A single lysine, on a helix beside an exposed strand, supplied the only positive charge at the site studied on this bacterial DUF5619 domain-containing protein. The binder was a 125-residue nanobody, numbered here sequentially rather than by an antibody scheme.

Target sequence: MKEIFVTVDGMALDFDTARDIARTLALKMNPHTDEMAWFNRRANQFSPSGIMCRFGDTPGWEQYGKTHGGQRKISVNSGEYVFIFT

Starting nanobody: QVQLVESGGGLVQTGGSLRLSCAASGRTSSIYATGWFRQAPGKEREFVSSIIPKLGIKFYANSVKGRFTISRDNAKNTVYLQMNSLKAEDTAVYYCAATFSKDSMGVLESEYDYWGQGTQVTVSS

Here is the predicted structure of the unmutated complex.
């Protein structure tokens, strides 16, 4: 899975804005991309809900993305917001 | 119809600083985003930083955040990369790039149409 790490400066960043940035990058790399998983560190929330919180040393949302066709992991602002796309 | 020329590279000791310049000429008013990429020997070219001056937004690779600062001087059509606290792993050829596309974040290499020739930065211990 390809990992892209970026820090955004010059704007107040919230989850919705980080998600829009990540989606824009993912669509440029794959026009048919789907969002498979995400993590919001500040809010301590993730998607999909109802999955195992951890799988060994790997968070459940990350493991889900890896096993369900995730091709790209976009980490925004040192992992405050993380998104996995196909 | 844009030409980009990088300058300011050189040899510097670990912990030192350099400022790279990217001077643009031609249709400079059409530039939407300008970015810096770098390529070390045997590695793929990687994103370093970008700026979208109209929006006041800057992007940084996690490896350089807090150490490098991108800025633009509108009067000189020049984008700068101030590199502080340099490390051996910062050794690379640094490339400046530009795009006219208003949907660009400037993070992806594929977003850029215009590239400079590169300037060498060497960080020694």

All structures were computed, and each reported effect rests on a model's assessment of the predicted interface, not on measurement.

In the starting model, that lysine, target Lys28, formed salt bridges with Asp103 and Glu111 of the binder's CDR3, while binder Met105 and Leu108 lay against the helix. Binder Lys58 and Tyr60 made backbone hydrogen bonds with target Asp9 and Thr7, respectively. Each round introduced mutations into the template, meaning the best binder design so far.

## Round 1: CDR2 and CDR3

The p.Ile57His + p.Phe59Tyr + p.Ser104Lys + p.Glu111Trp variant was predicted to bind far less strongly than the template. Binder Phe59 had rested on target Val8, and Glu111 had paired with target Lys28. Removing an acid while adding a lysine nearby may have been electrostatically unfavourable, but the variant could not be placed reliably.

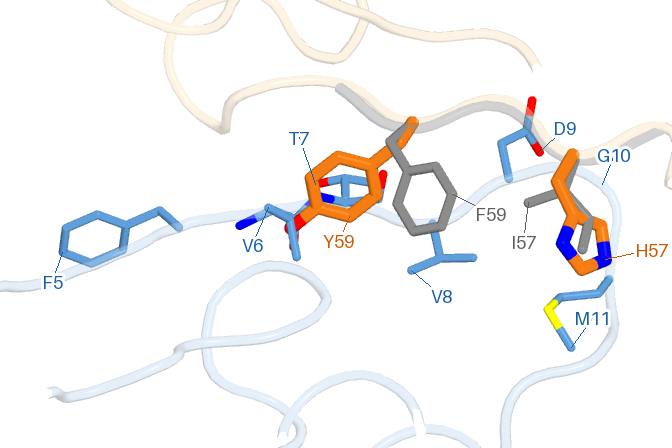
Mutations p.Phe59Tyr + p.Ile57His are overlaid on the template's pose beside target Phe5 to Met11, with old side chains gray, new ones orange and target residues blue. Here and below, any dashes link polar atoms that lie close in one sampled model; the text counts only contacts that most of the models share.

## Round 2: Position 59

For p.Phe59Asp, the computed result was a large loss of binding relative to the template. An aromatic ring against target Val8 gave way to a short, charged side chain, and no dependable pose emerged. This hydrophobic surface probably could not compensate a carboxylate for losing its water.

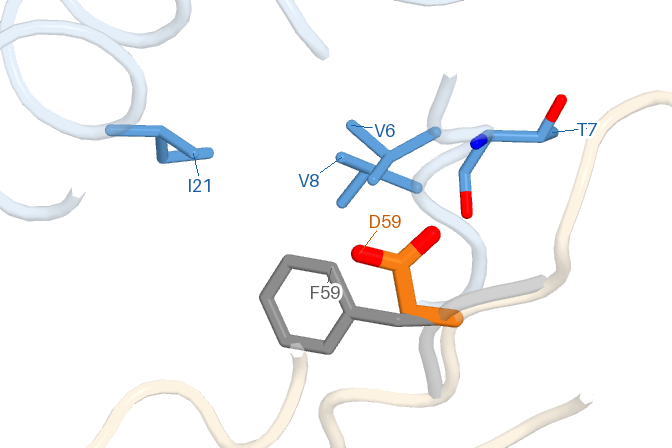
Mutation p.Phe59Asp is overlaid on the template's pose near target Val6, Thr7, Val8 and Ile21.

## Round 3: Strand and lysine contacts

The p.Ile57Met + p.Phe59Tyr + p.Asp103Tyr + p.Val107Thr form was predicted to grip the target much less tightly. It removed an acid paired with target Lys28 and added hydroxyls where binder Phe59 and Val107 had met target Val8 and Val6. Without a trustworthy pose, the cause remained unresolved.

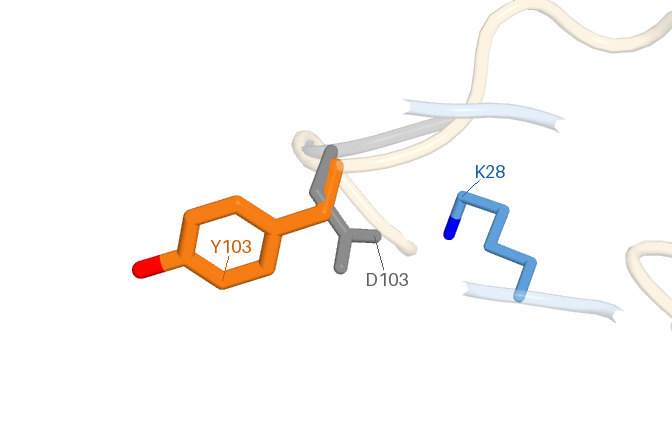
Mutation p.Asp103Tyr is superimposed on the template's pose beside target Lys28.

## Round 4: Hydrophobic positions

The p.Ile57Leu + p.Phe59Tyr + p.Val107Ser + p.Leu108Val variant bound far more weakly than the template in the prediction, and its placement was uncertain. Binder Val107 had touched target Val6, while Leu108 had covered target Leu25, Lys28 and Met29. Shortening both may have left nonpolar surface uncovered.

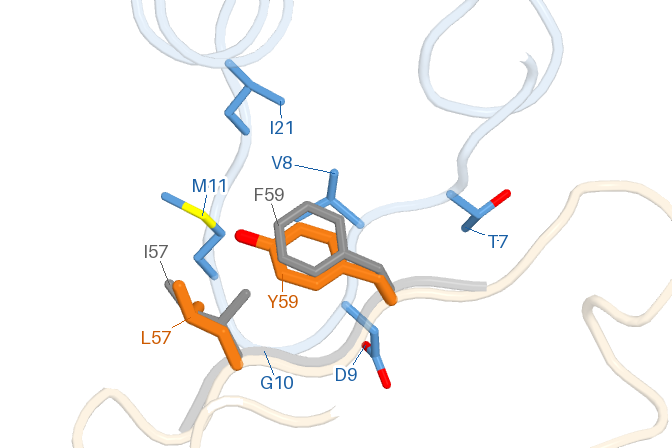
Mutations p.Phe59Tyr + p.Ile57Leu are overlaid on the template's pose near target Thr7 to Met11 and Ile21.

## Round 5: Charged residues and Met105

Modelled binding of p.Lys58Thr + p.Lys102Arg + p.Met105Pro + p.Glu111Ser showed a loss relative to the template. Binder Met105 had lain across target Ile21, Thr24 and Leu25. Proline has less reach and constrains the backbone, and serine could not replace the salt bridge from binder Glu111. With no settled pose, both explanations remained tentative.

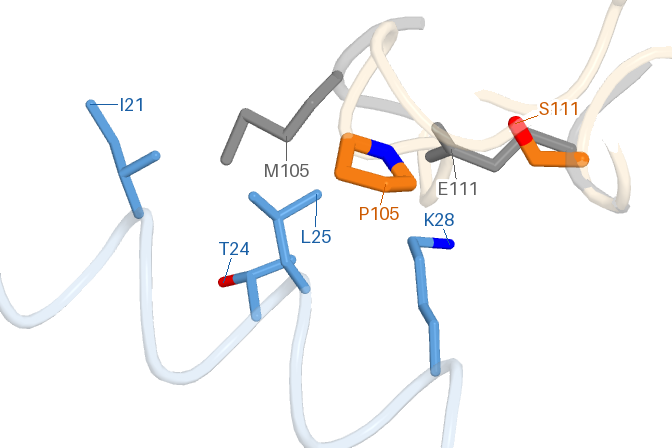
Mutations p.Met105Pro + p.Glu111Ser are placed on the template's pose against target Ile21, Thr24, Leu25 and Lys28.

## Round 6: Gly56 and CDR3

The p.Gly56Ala + p.Asp103Leu + p.Ser104Asp + p.Leu108Ser form was expected to hold the target far less tightly. Binder Asp103 and Leu108 had both engaged target Lys28, and the variant found no convincing orientation. Exchanging leucine for a small polar serine plausibly weakened packing on the helix, although that change was not isolated.

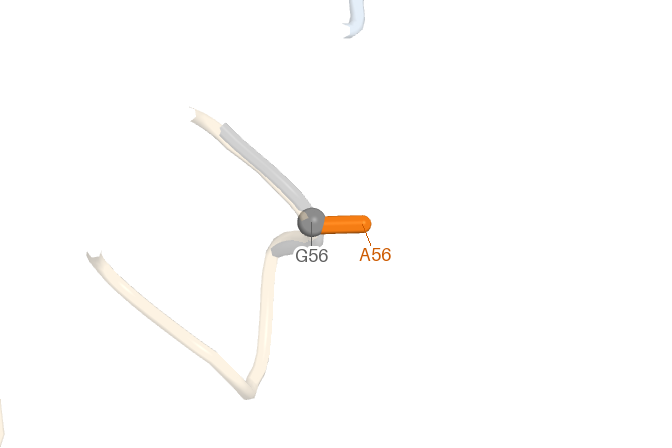
Mutation p.Gly56Ala is overlaid on the template's pose, with no target residue close enough to draw.

## Round 7: CDR2 and Leu108

The p.Gly56Pro + p.Lys58Arg + p.Phe59Tyr + p.Leu108Phe variant was predicted to bind less strongly than the template. Its contacts could not be assigned with confidence. Proline might have distorted the backbone approaching target Asp9, or phenylalanine might have fitted poorly where leucine had met target Leu25 and Met29.

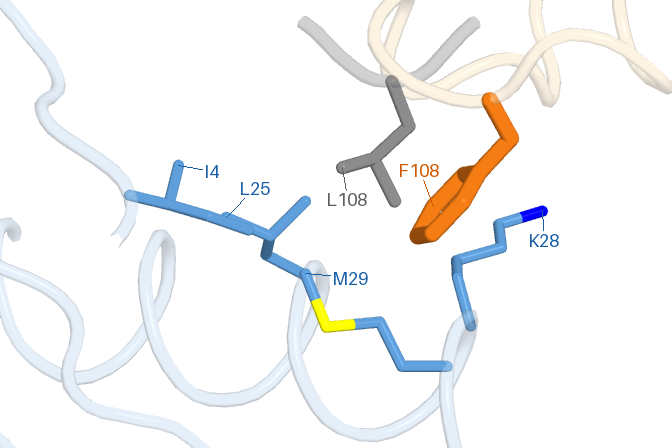
Mutation p.Leu108Phe is shown with target Ile4, Leu25, Lys28 and Met29.

## Round 8: Strand and helix contacts

For p.Ile57His + p.Phe59Asn + p.Ser104Thr + p.Met105Ala, predicted binding fell far below the template's. No reliable complex was obtained. Binder Phe59 and Met105 had covered the target's strand and helix, respectively, so their smaller replacements probably sacrificed hydrophobic contact on both.

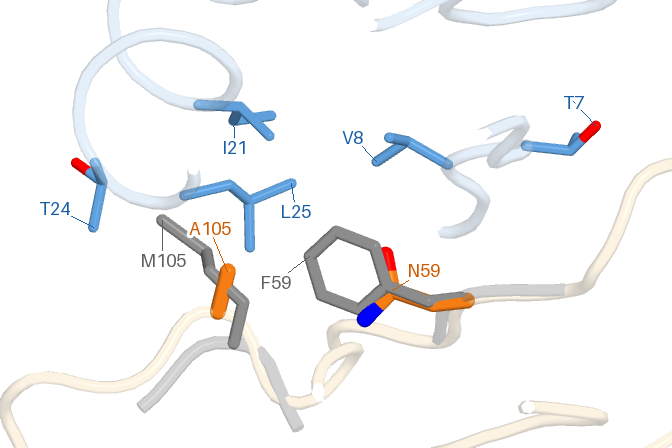
Mutations p.Met105Ala + p.Phe59Asn are superimposed on the template's pose near target Val8, Ile21, Thr24 and Leu25.

## Round 9: Loop charges

The p.Lys54Ser + p.Ser101Asp + p.Lys102Arg + p.Asp103Glu form was predicted to grip about as tightly as the template and was not retained. Binder Asp101 gained a salt bridge to target Lys28, whereas Glu103 lost the aspartate's bonds and only grazed target Thr24 and Lys28. These effects may have cancelled. Binder positions 54 and 102 remained without stable contacts.

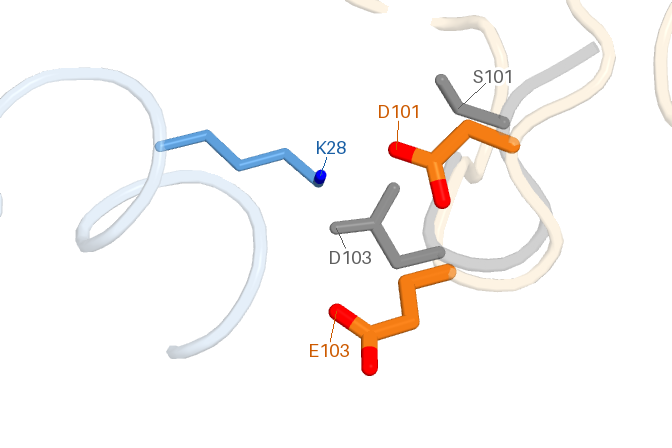
Mutations p.Asp103Glu + p.Ser101Asp are shown beside target Lys28.

## Round 10: Position 103

The p.Asp103Leu variant was computed to bind about as strongly as the template, which stayed unchanged. Leucine gave up the salt bridge to target Lys28 but kept the backbone hydrogen bond. The charge therefore seemed dispensable, and this mutation alone was unlikely to explain round 6.

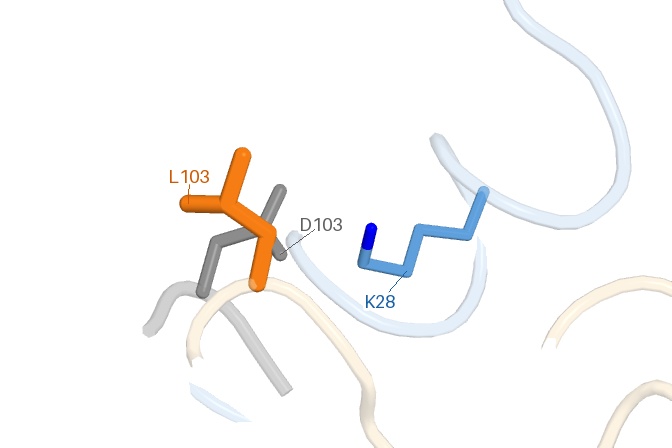
Mutation p.Asp103Leu appears with target Lys28.

## Round 11: CDR1 and CDR3

For p.Tyr32His + p.Phe100Leu + p.Lys102Arg + p.Asp103Glu, the result was a large predicted gain in binding, and all four mutations entered the template. Binder positions 32, 100 and 102 made no persistent target contact before or afterwards. Binder Glu103 kept the backbone hydrogen bond to target Lys28 without the salt bridge.

The new contacts arose elsewhere, as binder Ile57 settled against target Val8 and Ile21. This suggested an indirect effect on loop arrangement. Because the mutations at 102 and 103 had appeared without benefit in round 9, those at 32 and 100 were plausible contributors, but neither was tested alone.

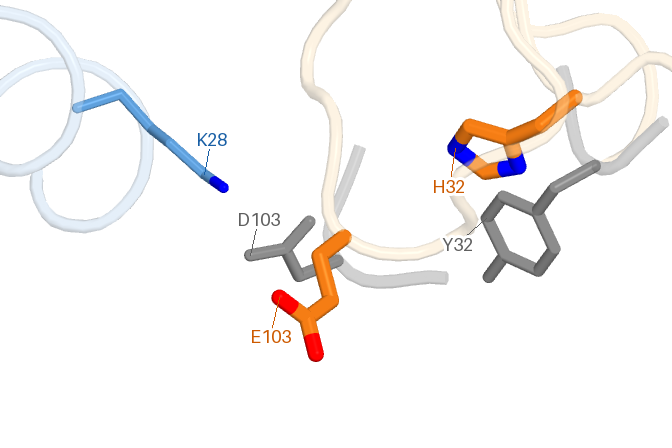
Mutations p.Asp103Glu + p.Tyr32His are shown with target Lys28.

## Round 12: Position 104

The p.Ser104Ala form was predicted to grip more tightly and became the template. Serine and alanine both merely brushed target Lys28, so the contacts did not explain the gain.

By this stage, the template's backbone pairing lay two residues along from its starting register. Target Asp9 now paired with binder Gly56, and target Thr7 with binder Lys58.

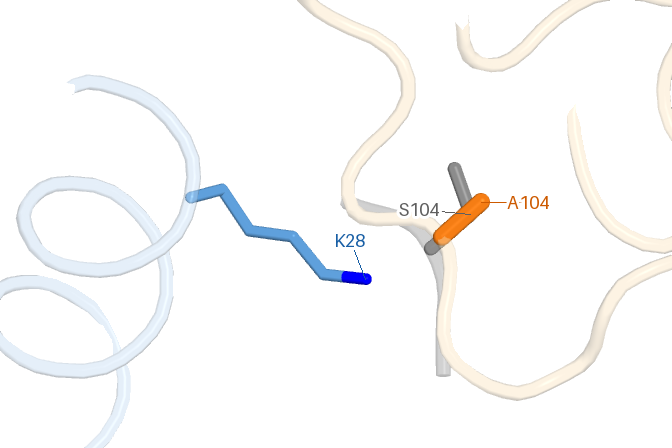
Mutation p.Ser104Ala appears beside target Lys28.

## Round 13: Aliphatic residues and Glu111

The p.Leu55His + p.Ile57Thr + p.Val107Ile + p.Glu111Met variant was predicted to bind far less strongly than the template. Binder Leu55 and Ile57 had both contacted target Met11, and binder Val107 had met target Leu25. More polar side chains at 55 and 57 may have disrupted the cluster around the methionine, although the pose was too uncertain to tell.

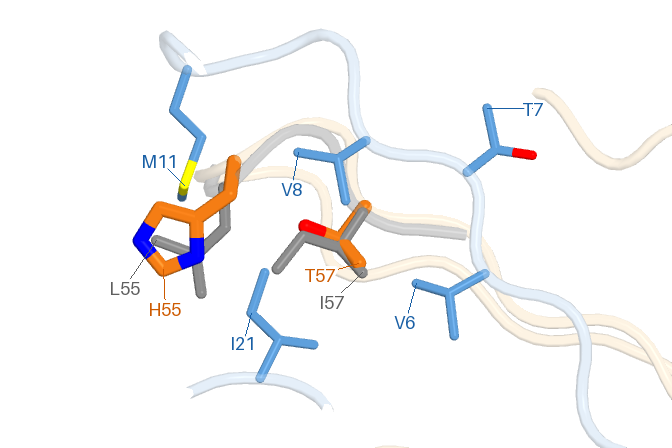
Mutations p.Ile57Thr + p.Leu55His are overlaid on the template's pose near target Val8, Met11 and Ile21.

## Round 14: CDR3

Computed binding of p.Glu103Asp + p.Ala104Gly + p.Met105Leu + p.Glu111Asp showed a large loss against the template. Both aspartates formed salt bridges with target Lys28, and binder Leu105 reached target Ile21 as well as Thr24 and Leu25. However, the binder shifted: its Lys58 replaced Gly56 opposite target Asp9, as at the start, while its Leu55 and Ile57 left target Met11 and Val8, respectively. The added contacts apparently could not compensate for this rearrangement.

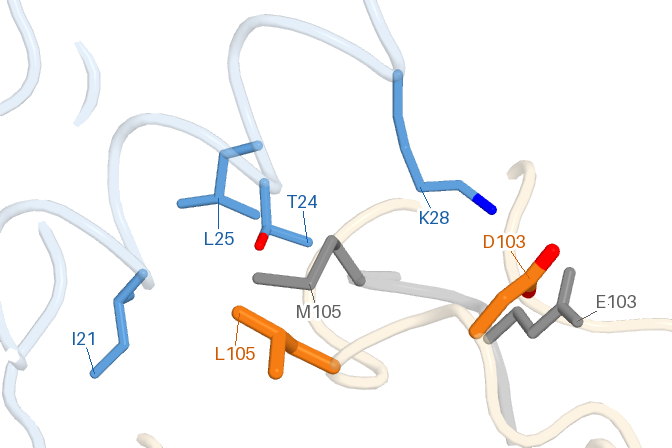
Mutations p.Met105Leu + p.Glu103Asp are shown against target Ile21, Thr24, Leu25 and Lys28.

## Round 15: His32 and CDR3

The p.His32Tyr + p.Glu103Asp + p.Met105Leu + p.Glu111Asp form was modelled as gripping much less tightly. Binder Asp111 paired with target Lys28 and Leu105 again reached target Ile21, but binder position 103 lost its backbone hydrogen bond. Binder Leu55 and Ile57 also parted from target Met11 and Ile21, respectively. As in round 14, which shared three mutations, the loss accompanied disturbed CDR2 packing.

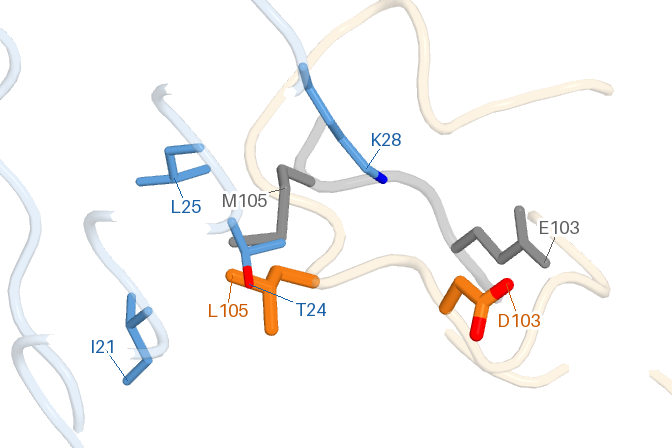
Mutations p.Met105Leu + p.Glu103Asp appear alongside target Ile21, Thr24, Leu25 and Lys28.

## Round 16: Position 58

The p.Lys58Arg variant was expected to bind about as strongly as the template and was not carried forward. Arginine preserved the backbone pairing with target Thr7, packed against that residue and added a salt bridge to target Asp9. Such ion pairs often yield little when exposed to water, which might explain the parity.

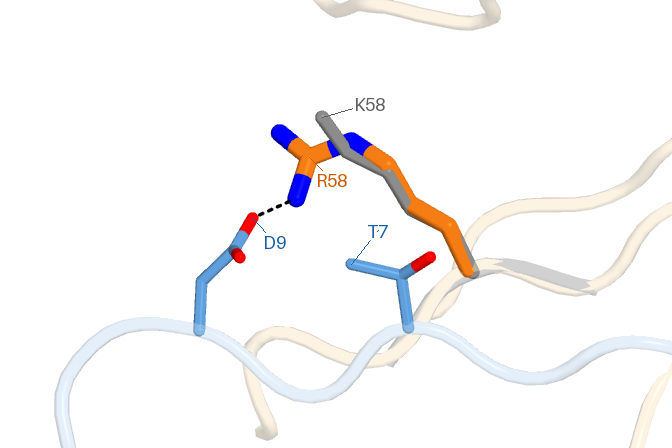
Mutation p.Lys58Arg is shown with target Thr7 and Asp9.

## Round 17: Position 110

For p.Ser110Glu, predicted binding was roughly level with the template's, and serine was kept. Neither side chain engaged the target consistently, so the added charge presumably had no partner there.

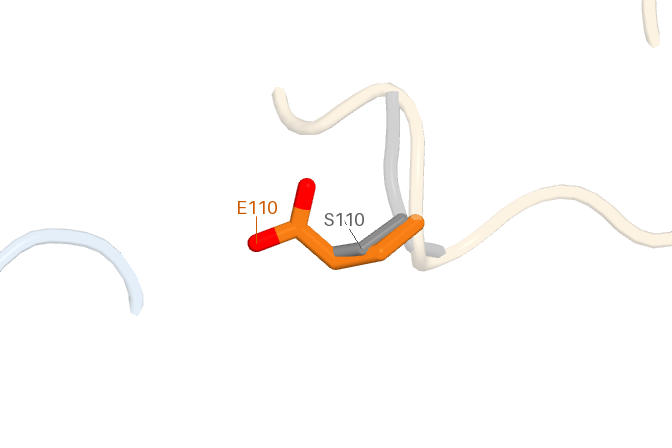
Mutation p.Ser110Glu is shown with no target residue near enough to include.

## Round 18: Position 57

The p.Ile57Thr form was predicted to hold the target far less tightly. Isoleucine had contacted target Val8, Met11 and Ile21, whereas threonine only skimmed target Asp9 and Met11. Binder Leu55, Gly56 and Phe59 also lost their respective contacts with target Met11, Asp9 and Leu25. Threonine is branched like isoleucine but smaller and polar, suggesting that hydrophobic bulk here anchored the surrounding segment. This mutation might alone have accounted for round 13.

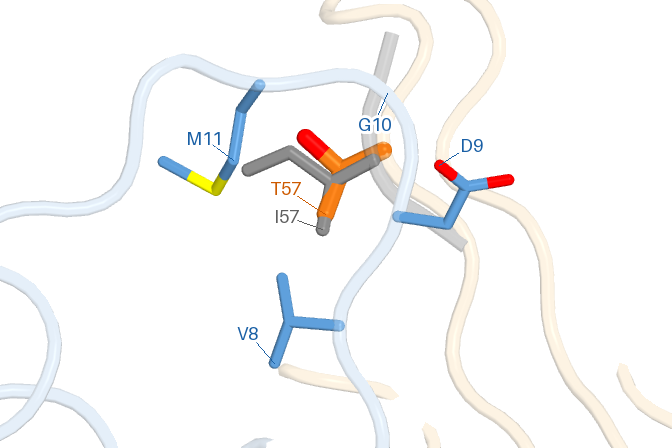
Mutation p.Ile57Thr is shown near target Val8 to Met11, with the template overlaid on the new pose.

## Round 19: Position 33

The p.Ala33Val variant bound about as strongly as the template in the prediction and was not adopted. Neither residue made lasting contact with the target. Target Ile21 exchanged binder Ile57 for Met105 as a packing partner, possibly an even trade.

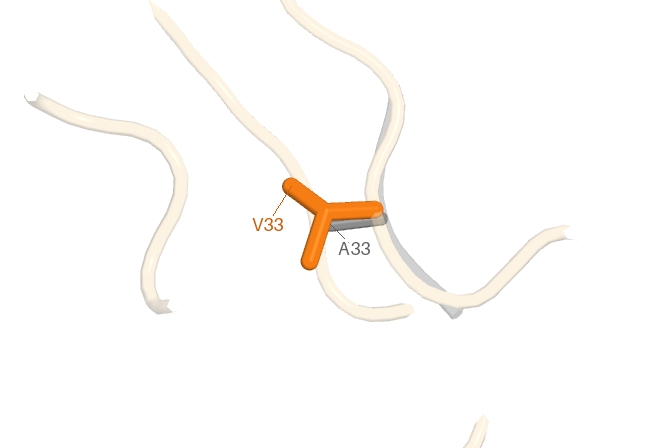
Mutation p.Ala33Val appears without any target residue in drawing range.

## The final design and the preferences of the site

The best design was that of round 12, carrying p.Tyr32His + p.Phe100Leu + p.Lys102Arg + p.Asp103Glu + p.Ser104Ala. It was predicted to bind far better than the starting nanobody, through a confidently modelled interface.

Final nanobody: QVQLVESGGGLVQTGGSLRLSCAASGRTSSIHATGWFRQAPGKEREFVSSIIPKLGIKFYANSVKGRFTISRDNAKNTVYLQMNSLKAEDTAVYYCAATLSREAMGVLESEYDYWGQGTQVTVSS

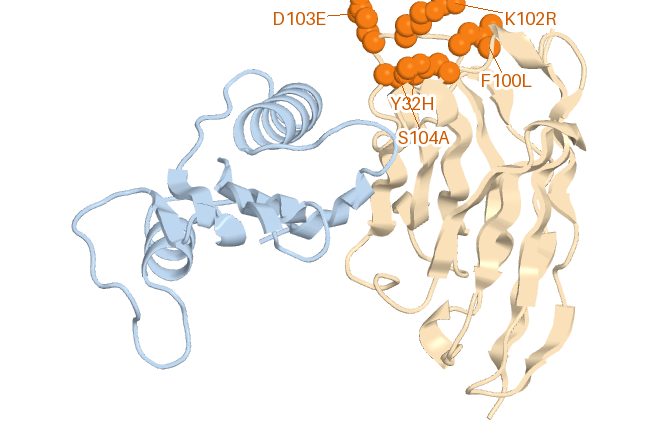
The whole final complex is shown with the target pale blue, the binder pale orange and side chains that differ from the start as orange spheres.

The predictions favoured a binder that paired its backbone along the target's strand and adjoining loop, with binder Gly56, Lys58 and Tyr60 opposite target Asp9, Thr7 and Phe5. Hydrophobic side chains flanked this pairing: binder Leu55 on target Met11, Ile57 on target Val8, Met11 and Ile21, and Phe59 on target Ile4, Val6 and Leu25. Single mutations gave the clearest support for bulky nonpolar residues at 57 and 59. The binder's framework extended the interface through Phe47, Asn62 and Lys65, against target Glu3 to Phe5.

On the helix, the favoured design placed binder Met105, Val107 and Leu108 over target Thr24, Leu25, Lys28 and Met29, although these binder positions were only changed in combinations. Alanine was preferred to serine at binder position 104, and Glu103 met target Lys28 through a backbone hydrogen bond. Residues without target contacts seemed worth varying, since they may have influenced how the loops sat.

The predictions argued against small polar or charged replacements at binder positions 57 and 59, and against combinations that loosened CDR2 packing. No variant that added a salt bridge to target Lys28 or Asp9 improved predicted binding, so backbone pairing and hydrophobic coverage appeared to take priority over matching charges.